# Design review: a minibinder for a bacterial four helix bundle protein

The site on this bacterial four helix bundle protein posed a problem of mixed chemistry. Aromatic and aliphatic side chains lay among small hydroxyl groups, lysines and arginines, so a binder had to cover nonpolar surface without stranding polar groups away from water.

Target sequence: MVEGREQENANALAKADALRRRTKKFAIRIIAVFRSLPRSPDAQTLGKQLLRSGTSVAANYRAVCRARSKAEFIARLGIVVEEADETVFWLELLTETGIVRPERANDLLKEANELVAIFGASLRTSKRGTNDSIDQ

Starting binder, 70 residues: MESEEERRRRRRERNEALYEAFTVLAAFAVEMFKRQGNEEKLRRLLRAFDDFLDGESGVEELEEFMEELR

Here is the predicted structure of the unmutated complex.
């Protein structure tokens, strides 16, 4: 029984740590897309925006994991959501302008949207506990 | 009209997103209770999270736990 409980606790902690690894892998994939971009001024300008926002998702999520208060957690998680949503936008612009081929970006765009959903849901849930008087 | 198989898939995807979202909340709470040295609250949180993963409780119990954080 004690071992079963410890095993379950280790599994839950491993799942929490997996999202940190997932966002790091996402940042690495964003870097790879940036490195493949044409040298034209528009591609480089948009690419730098993509690079900043996409790597910031991972960096800020690491900060979320280390938050020292609920208020700090909510504030930093809000930043993660904003950066993930911004990353979706840059990926869409790069594909819709033809700078990046859709087949190169599709999986990464899907991942960015999934991260927006995950972190957005976490943010809404964390705010519900502090601001329950608003519904209906 | 959505097929039954598509409805089941959408439900499964929604449930998975909720589990991932609560992983974020659990990670935060674990670090907070570890820093406070509060082994009792840590054990209570892990039990609540396990109950949620097993389908024995809804998200409301974890939300109440989040309100206990400072």

All structures and binding effects were computed, not measured. Each mutant was made from the template, the best binder design up to that point.

1. The changes p.Val30Ile, p.Phe49Trp and p.Met66Gln fell in binder helices 1, 2 and 3, respectively. The starting design had no reliable placement, so its contacts were unknown. Swapping them in was predicted to weaken binding. The mutant could not be placed either, leaving the loss unexplained.

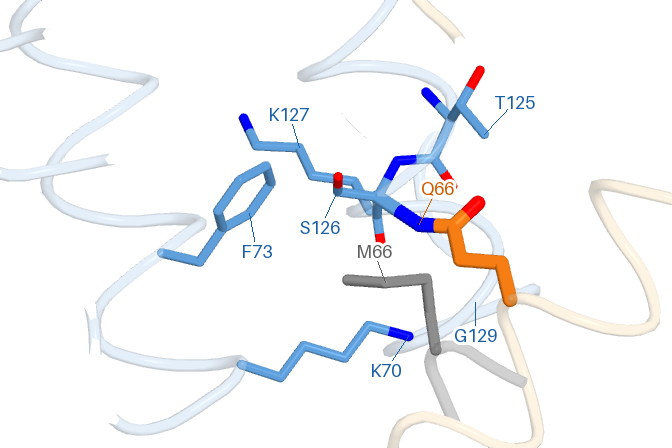
Change p.Met66Gln, with the old side chain gray, the new one orange, and target residues including Lys70, Phe73 and Ser126 blue. The close-ups each come from a single predicted structure, whose polar contacts are dashed; a bond that most other predictions lack is treated as absent in the text.

2. In helix 1, p.Glu20Asp shortened one acid and p.Glu31Gln neutralized another, both with unknown partners. Following these changes, the modelled complex was about equally stable. Its geometry remained uncertain, and the template stood.

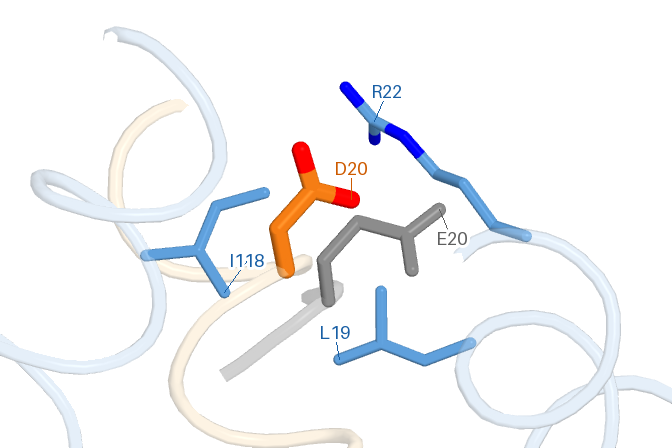
Change p.Glu20Asp with target Leu19, Arg22 and Ile118.

3. Also in helix 1, p.Val24Ile and p.Met32Gln replaced two nonpolar residues of unknown contacts. Predicted affinity improved, and this mutant became the template. Ile24 now nestled against target Leu19, Tyr61, Phe73, Phe119 and Ser122, while Gln32 hydrogen-bonded to the backbone of target Ala67. Better filling of a hydrophobic pocket, the polar anchor, or both may have settled the binder.

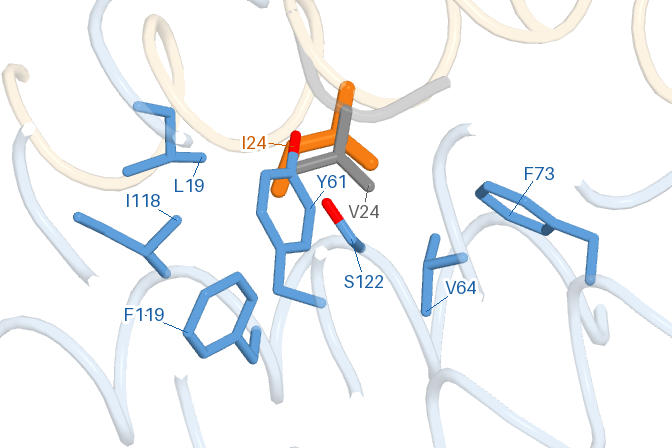
Change p.Val24Ile with target Leu19, Tyr61, Phe73 and Phe119.

4. This mutant combined p.Ala21Leu, p.Leu25Met and p.Arg35Tyr in helix 1. Ala21 had touched target Ala121 and Ser122, and Leu25 target Phe73, Thr125 and Ser126. Arg35 had lain against target Arg68 and bonded to the target's Ala67 backbone. After the changes, the binder was predicted to hold on far more loosely. No dependable arrangement emerged; leucine may have overfilled alanine's space, though no change was isolated.

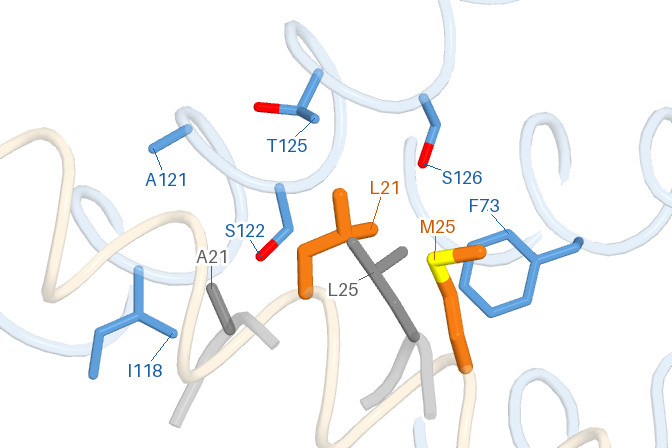
Changes p.Ala21Leu and p.Leu25Met with target Phe73, Ala121, Ser122 and Thr125.

5. Here p.Ala21Asp and p.Ile24Val altered two residues facing target Ser122 and its neighbors, while p.Phe49Asn removed a helix 2 ring from target Ala12. Swapping them in left a much weaker predicted binder, with no clear placement. A buried charge, an underfilled pocket and lost aromatic packing were all plausible causes.

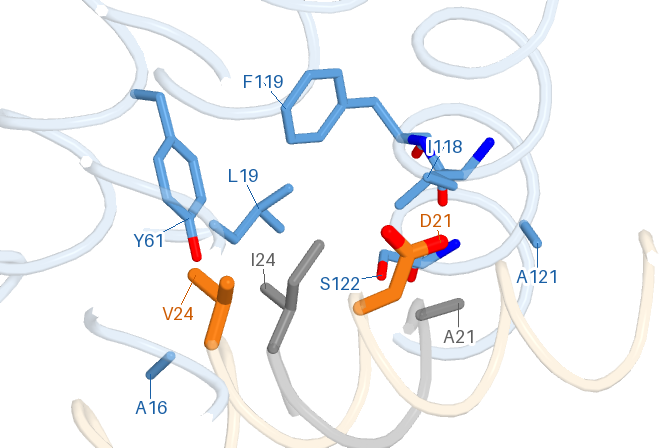
Changes p.Ile24Val and p.Ala21Asp, overlaid on the template's pose, with target Leu19, Tyr61 and Ser122.

6. The change p.Glu31Ala trimmed a residue that grazed target Leu13, and p.Glu63Arg reversed a helix 3 charge salt-bridged to target Arg128. Following both, the computed complex was about as stable, and the template stayed. Ala31 made no lasting contact, while Arg63 rested on target Thr125 near the like-charged Arg128. The bridge may have been worth little, or its loss was offset.

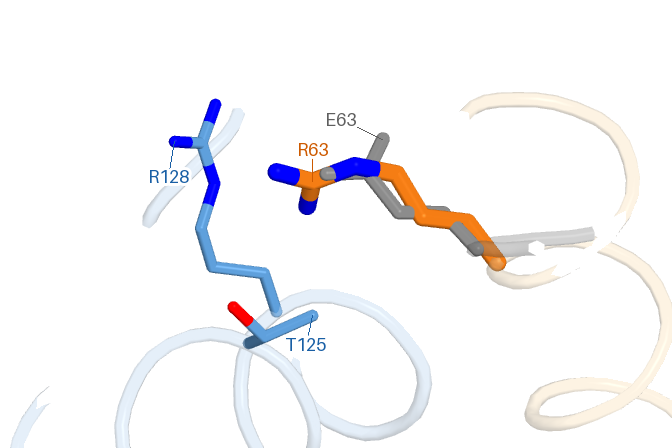
Change p.Glu63Arg with target Thr125 and Arg128.

7. In helix 1, p.Glu20Tyr and p.Arg35Leu replaced charged residues lying on target Ile118 and Arg68, respectively. Predicted affinity diminished, and the binding geometry became uncertain. Leucine could not supply arginine's side-chain hydrogen bond, which may have contributed.

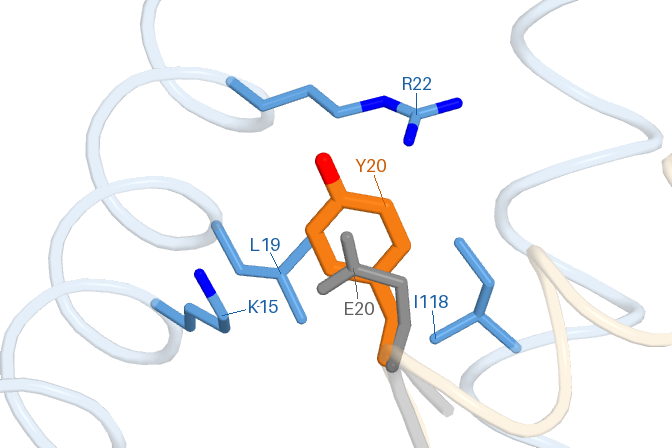
Change p.Glu20Tyr with target Lys15, Leu19, Arg22 and Ile118.

8. In the binder's terminal loop, p.Leu69Tyr enlarged a residue that only brushed target Lys70. After this change, the modelled binder held on more loosely and lacked a settled position. So faint an original contact did not explain the loss.

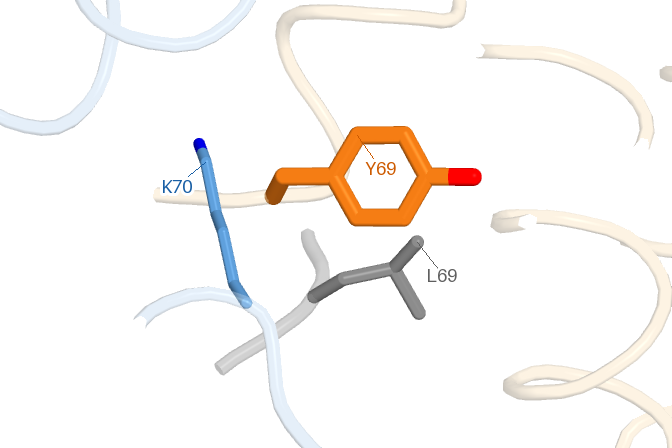
Change p.Leu69Tyr with target Lys70.

9. The helix 1 change p.Phe28Glu replaced a ring lodged among target Ala67, Ser69, Lys70 and Phe73. Swapping in glutamate was predicted to weaken binding greatly, and no reliable complex remained. Despite the nearby lysine, this spot apparently needed nonpolar bulk more than an opposite charge.

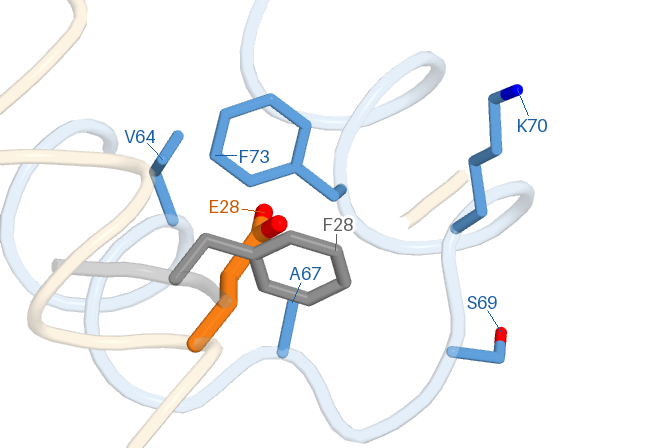
Change p.Phe28Glu, overlaid on the template's pose, with target Ala67, Lys70 and Phe73.

10. The change p.Arg35Glu reversed the charge beside target Arg68, and p.Arg70Asn altered the binder's last residue, whose backbone bonded to that of target Lys70. Following the pair, the predicted complex was far less stable and poorly defined. Any attraction to target Arg68 seemingly fell short, although either change could have done the harm.

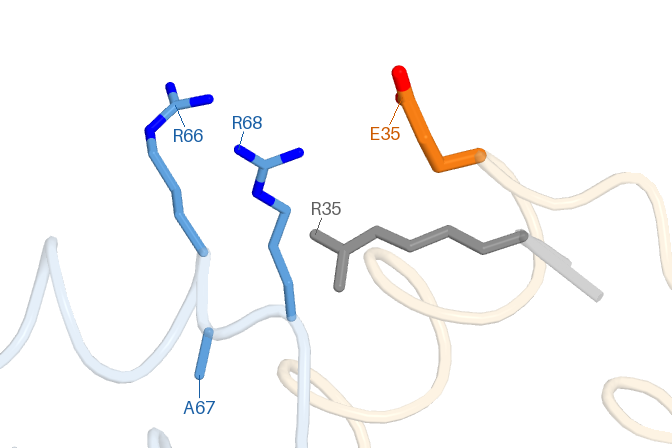
Change p.Arg35Glu with target Arg66, Ala67 and Arg68.

11. Here p.Gln32Ala removed the amide bonded to target Ala67, and p.Leu46Pro replaced a helix 2 residue resting on target Asn9. Computed affinity fell below the template's, with no trustworthy placement. The missing hydrogen bond or proline's disruption of the helix could have been responsible.

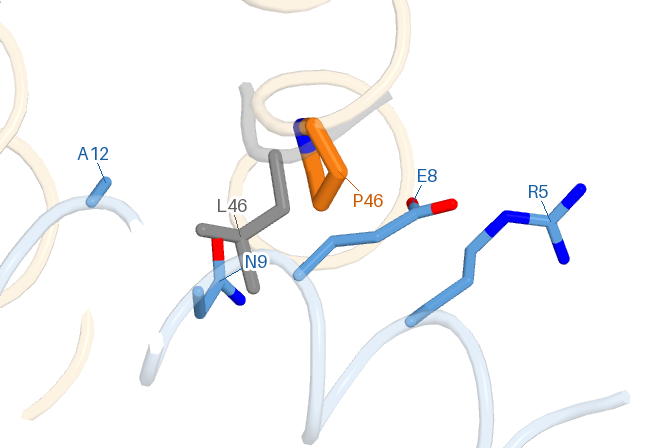
Change p.Leu46Pro with target Glu8, Asn9 and Ala12.

12. In helix 1, p.Lys34Glu reversed a charge that had no persistent target partner. Afterward, the binder was expected to grip far more loosely and could not be placed reliably. Contacts offered no explanation, though extra negative charge might have unsettled an already acidic binder.

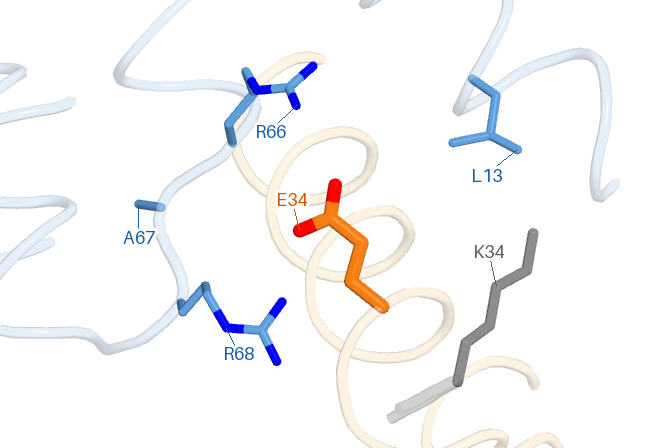
Change p.Lys34Glu, overlaid on the template's pose, with target Leu13, Arg66 and Arg68.

13. This mutant joined p.Glu31Gln, beside target Leu13, to p.Met66Phe and p.Glu67Gln in helix 3. Met66 had bonded through its backbone to target Lys70, which Glu67 scarcely reached. Swapping in all three gave a much stronger predicted binder and a new template. Phe66 packed against target Lys70, Phe73 and Ser126. The Gln67 and Leu69 backbones bonded to target Lys70, and Gln67 also bonded to the target's Arg128 backbone. Gln31 had no steady partner, so helix 3 was the likelier source of the gain, though no single change could be credited.

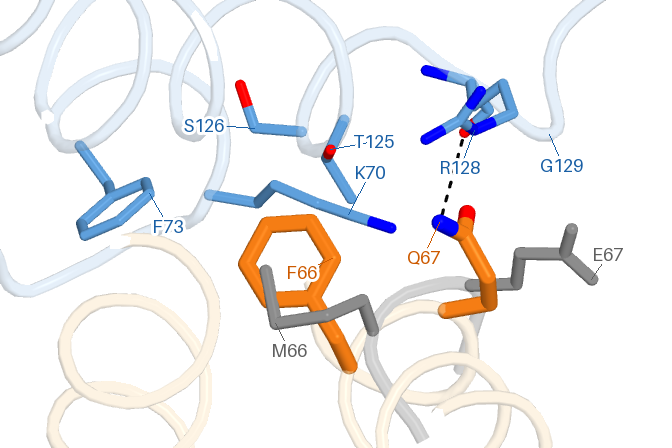
Changes p.Met66Phe and p.Glu67Gln with target Lys70, Phe73, Ser126 and Arg128.

14. The change p.Ala26Trp enlarged a helix 1 residue with no regular target contact. Following it, the modelled complex was much less stable. Trp26 reached target Ala12 and Gln67 met target Gly129, but the bulky ring perhaps disturbed helix packing by more than these contacts repaid.

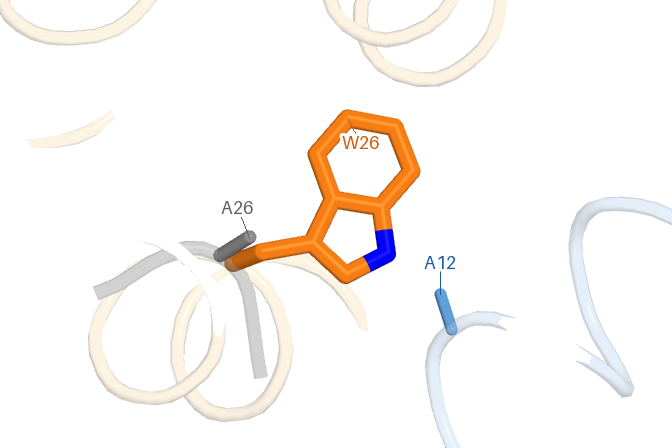
Change p.Ala26Trp with target Ala12.

15. In helix 3, p.Phe66Pro removed the ring lying against target Lys70, Phe73 and Ser126. Predicted affinity dropped sharply, and the binder lost its defined position. Proline probably both sacrificed packing and distorted the helix.

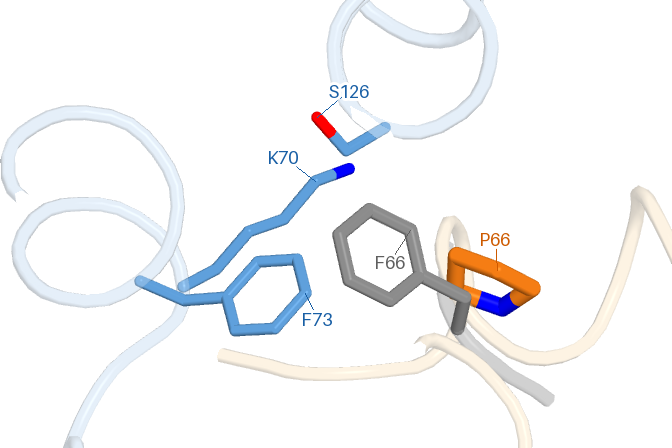
Change p.Phe66Pro with target Lys70, Phe73 and Ser126.

16. Alone, p.Arg35Asp put a short acid where arginine had leaned on target Arg68. After this change, the binder was predicted to hold on less tightly. Asp35 found no stable contact. Arginine's reach seemed to outweigh charge repulsion, consistent with the losses in mutants carrying tyrosine, leucine or glutamate here.

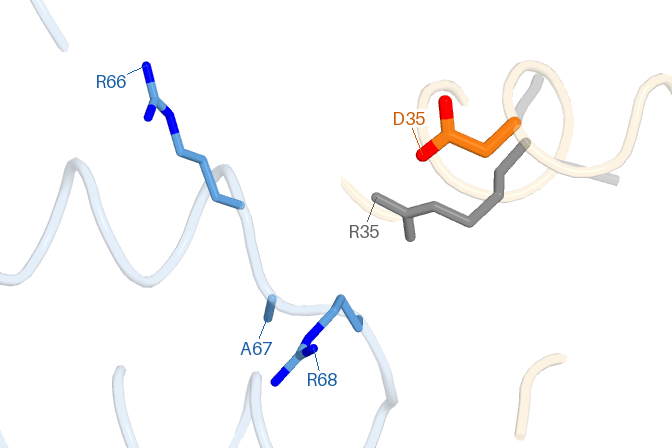
Change p.Arg35Asp with target Arg66, Ala67 and Arg68.

17. In helix 2, p.Leu46Thr placed a smaller, polar residue where leucine had touched target Asn9. Swapping it in strengthened predicted binding, and the change was kept. Thr46 had no consistent target contact, but binder Phe49 gained packing and Asp50 a hydrogen bond with target Asn11. The smaller residue may have let the neighboring surfaces settle together.

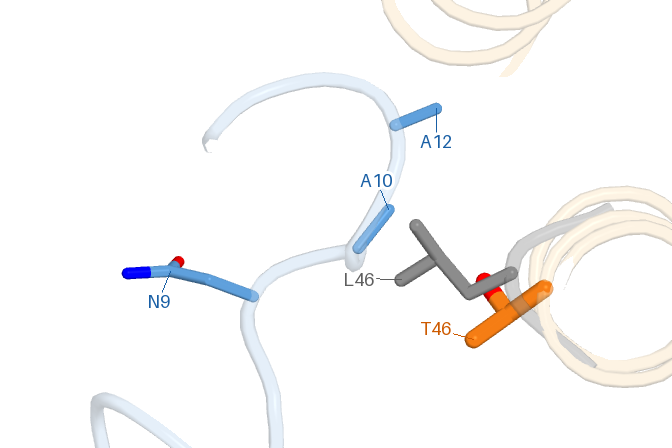
Change p.Leu46Thr with target Asn9, Ala10 and Ala12.

Mutant 17 was the best overall, predicted to bind far better than the start and with a confidently modelled interface. It carried p.Val24Ile, p.Glu31Gln, p.Met32Gln, p.Leu46Thr, p.Met66Phe and p.Glu67Gln.

Final sequence: MESEEERRRRRRERNEALYEAFTILAAFAVQQFKRQGNEEKLRRLTRAFDDFLDGESGVEELEEFFQELR

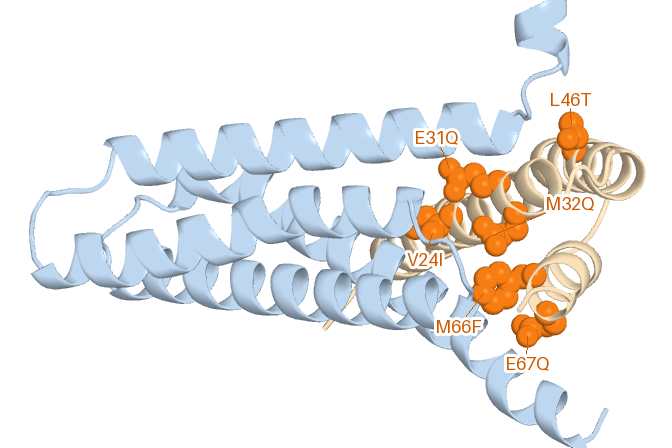
The whole final complex, with the target pale blue, the binder pale orange, and side chains that differ from the start as orange spheres.

The predictions favored a nonpolar face on binder helix 1: small Ala21 against target Ala121 and Ser122, Ile24 in the aromatic pocket, and Leu25 and Phe28 around target Phe73, joined there by Phe66 from helix 3. Of these, only positions 28 and 66 were tested singly. At the rim, they favored long Arg35 and neutral Gln32 beside target Arg68, and hydrogen bonds to target Lys70 from the backbone of Gln67 and the binder's tail. Lysine was preferred to glutamate at binder position 34, and threonine to leucine at 46. The predictions argued against acids at binder positions 28, 34 and 35, a bulky ring at 26, and proline within the helices.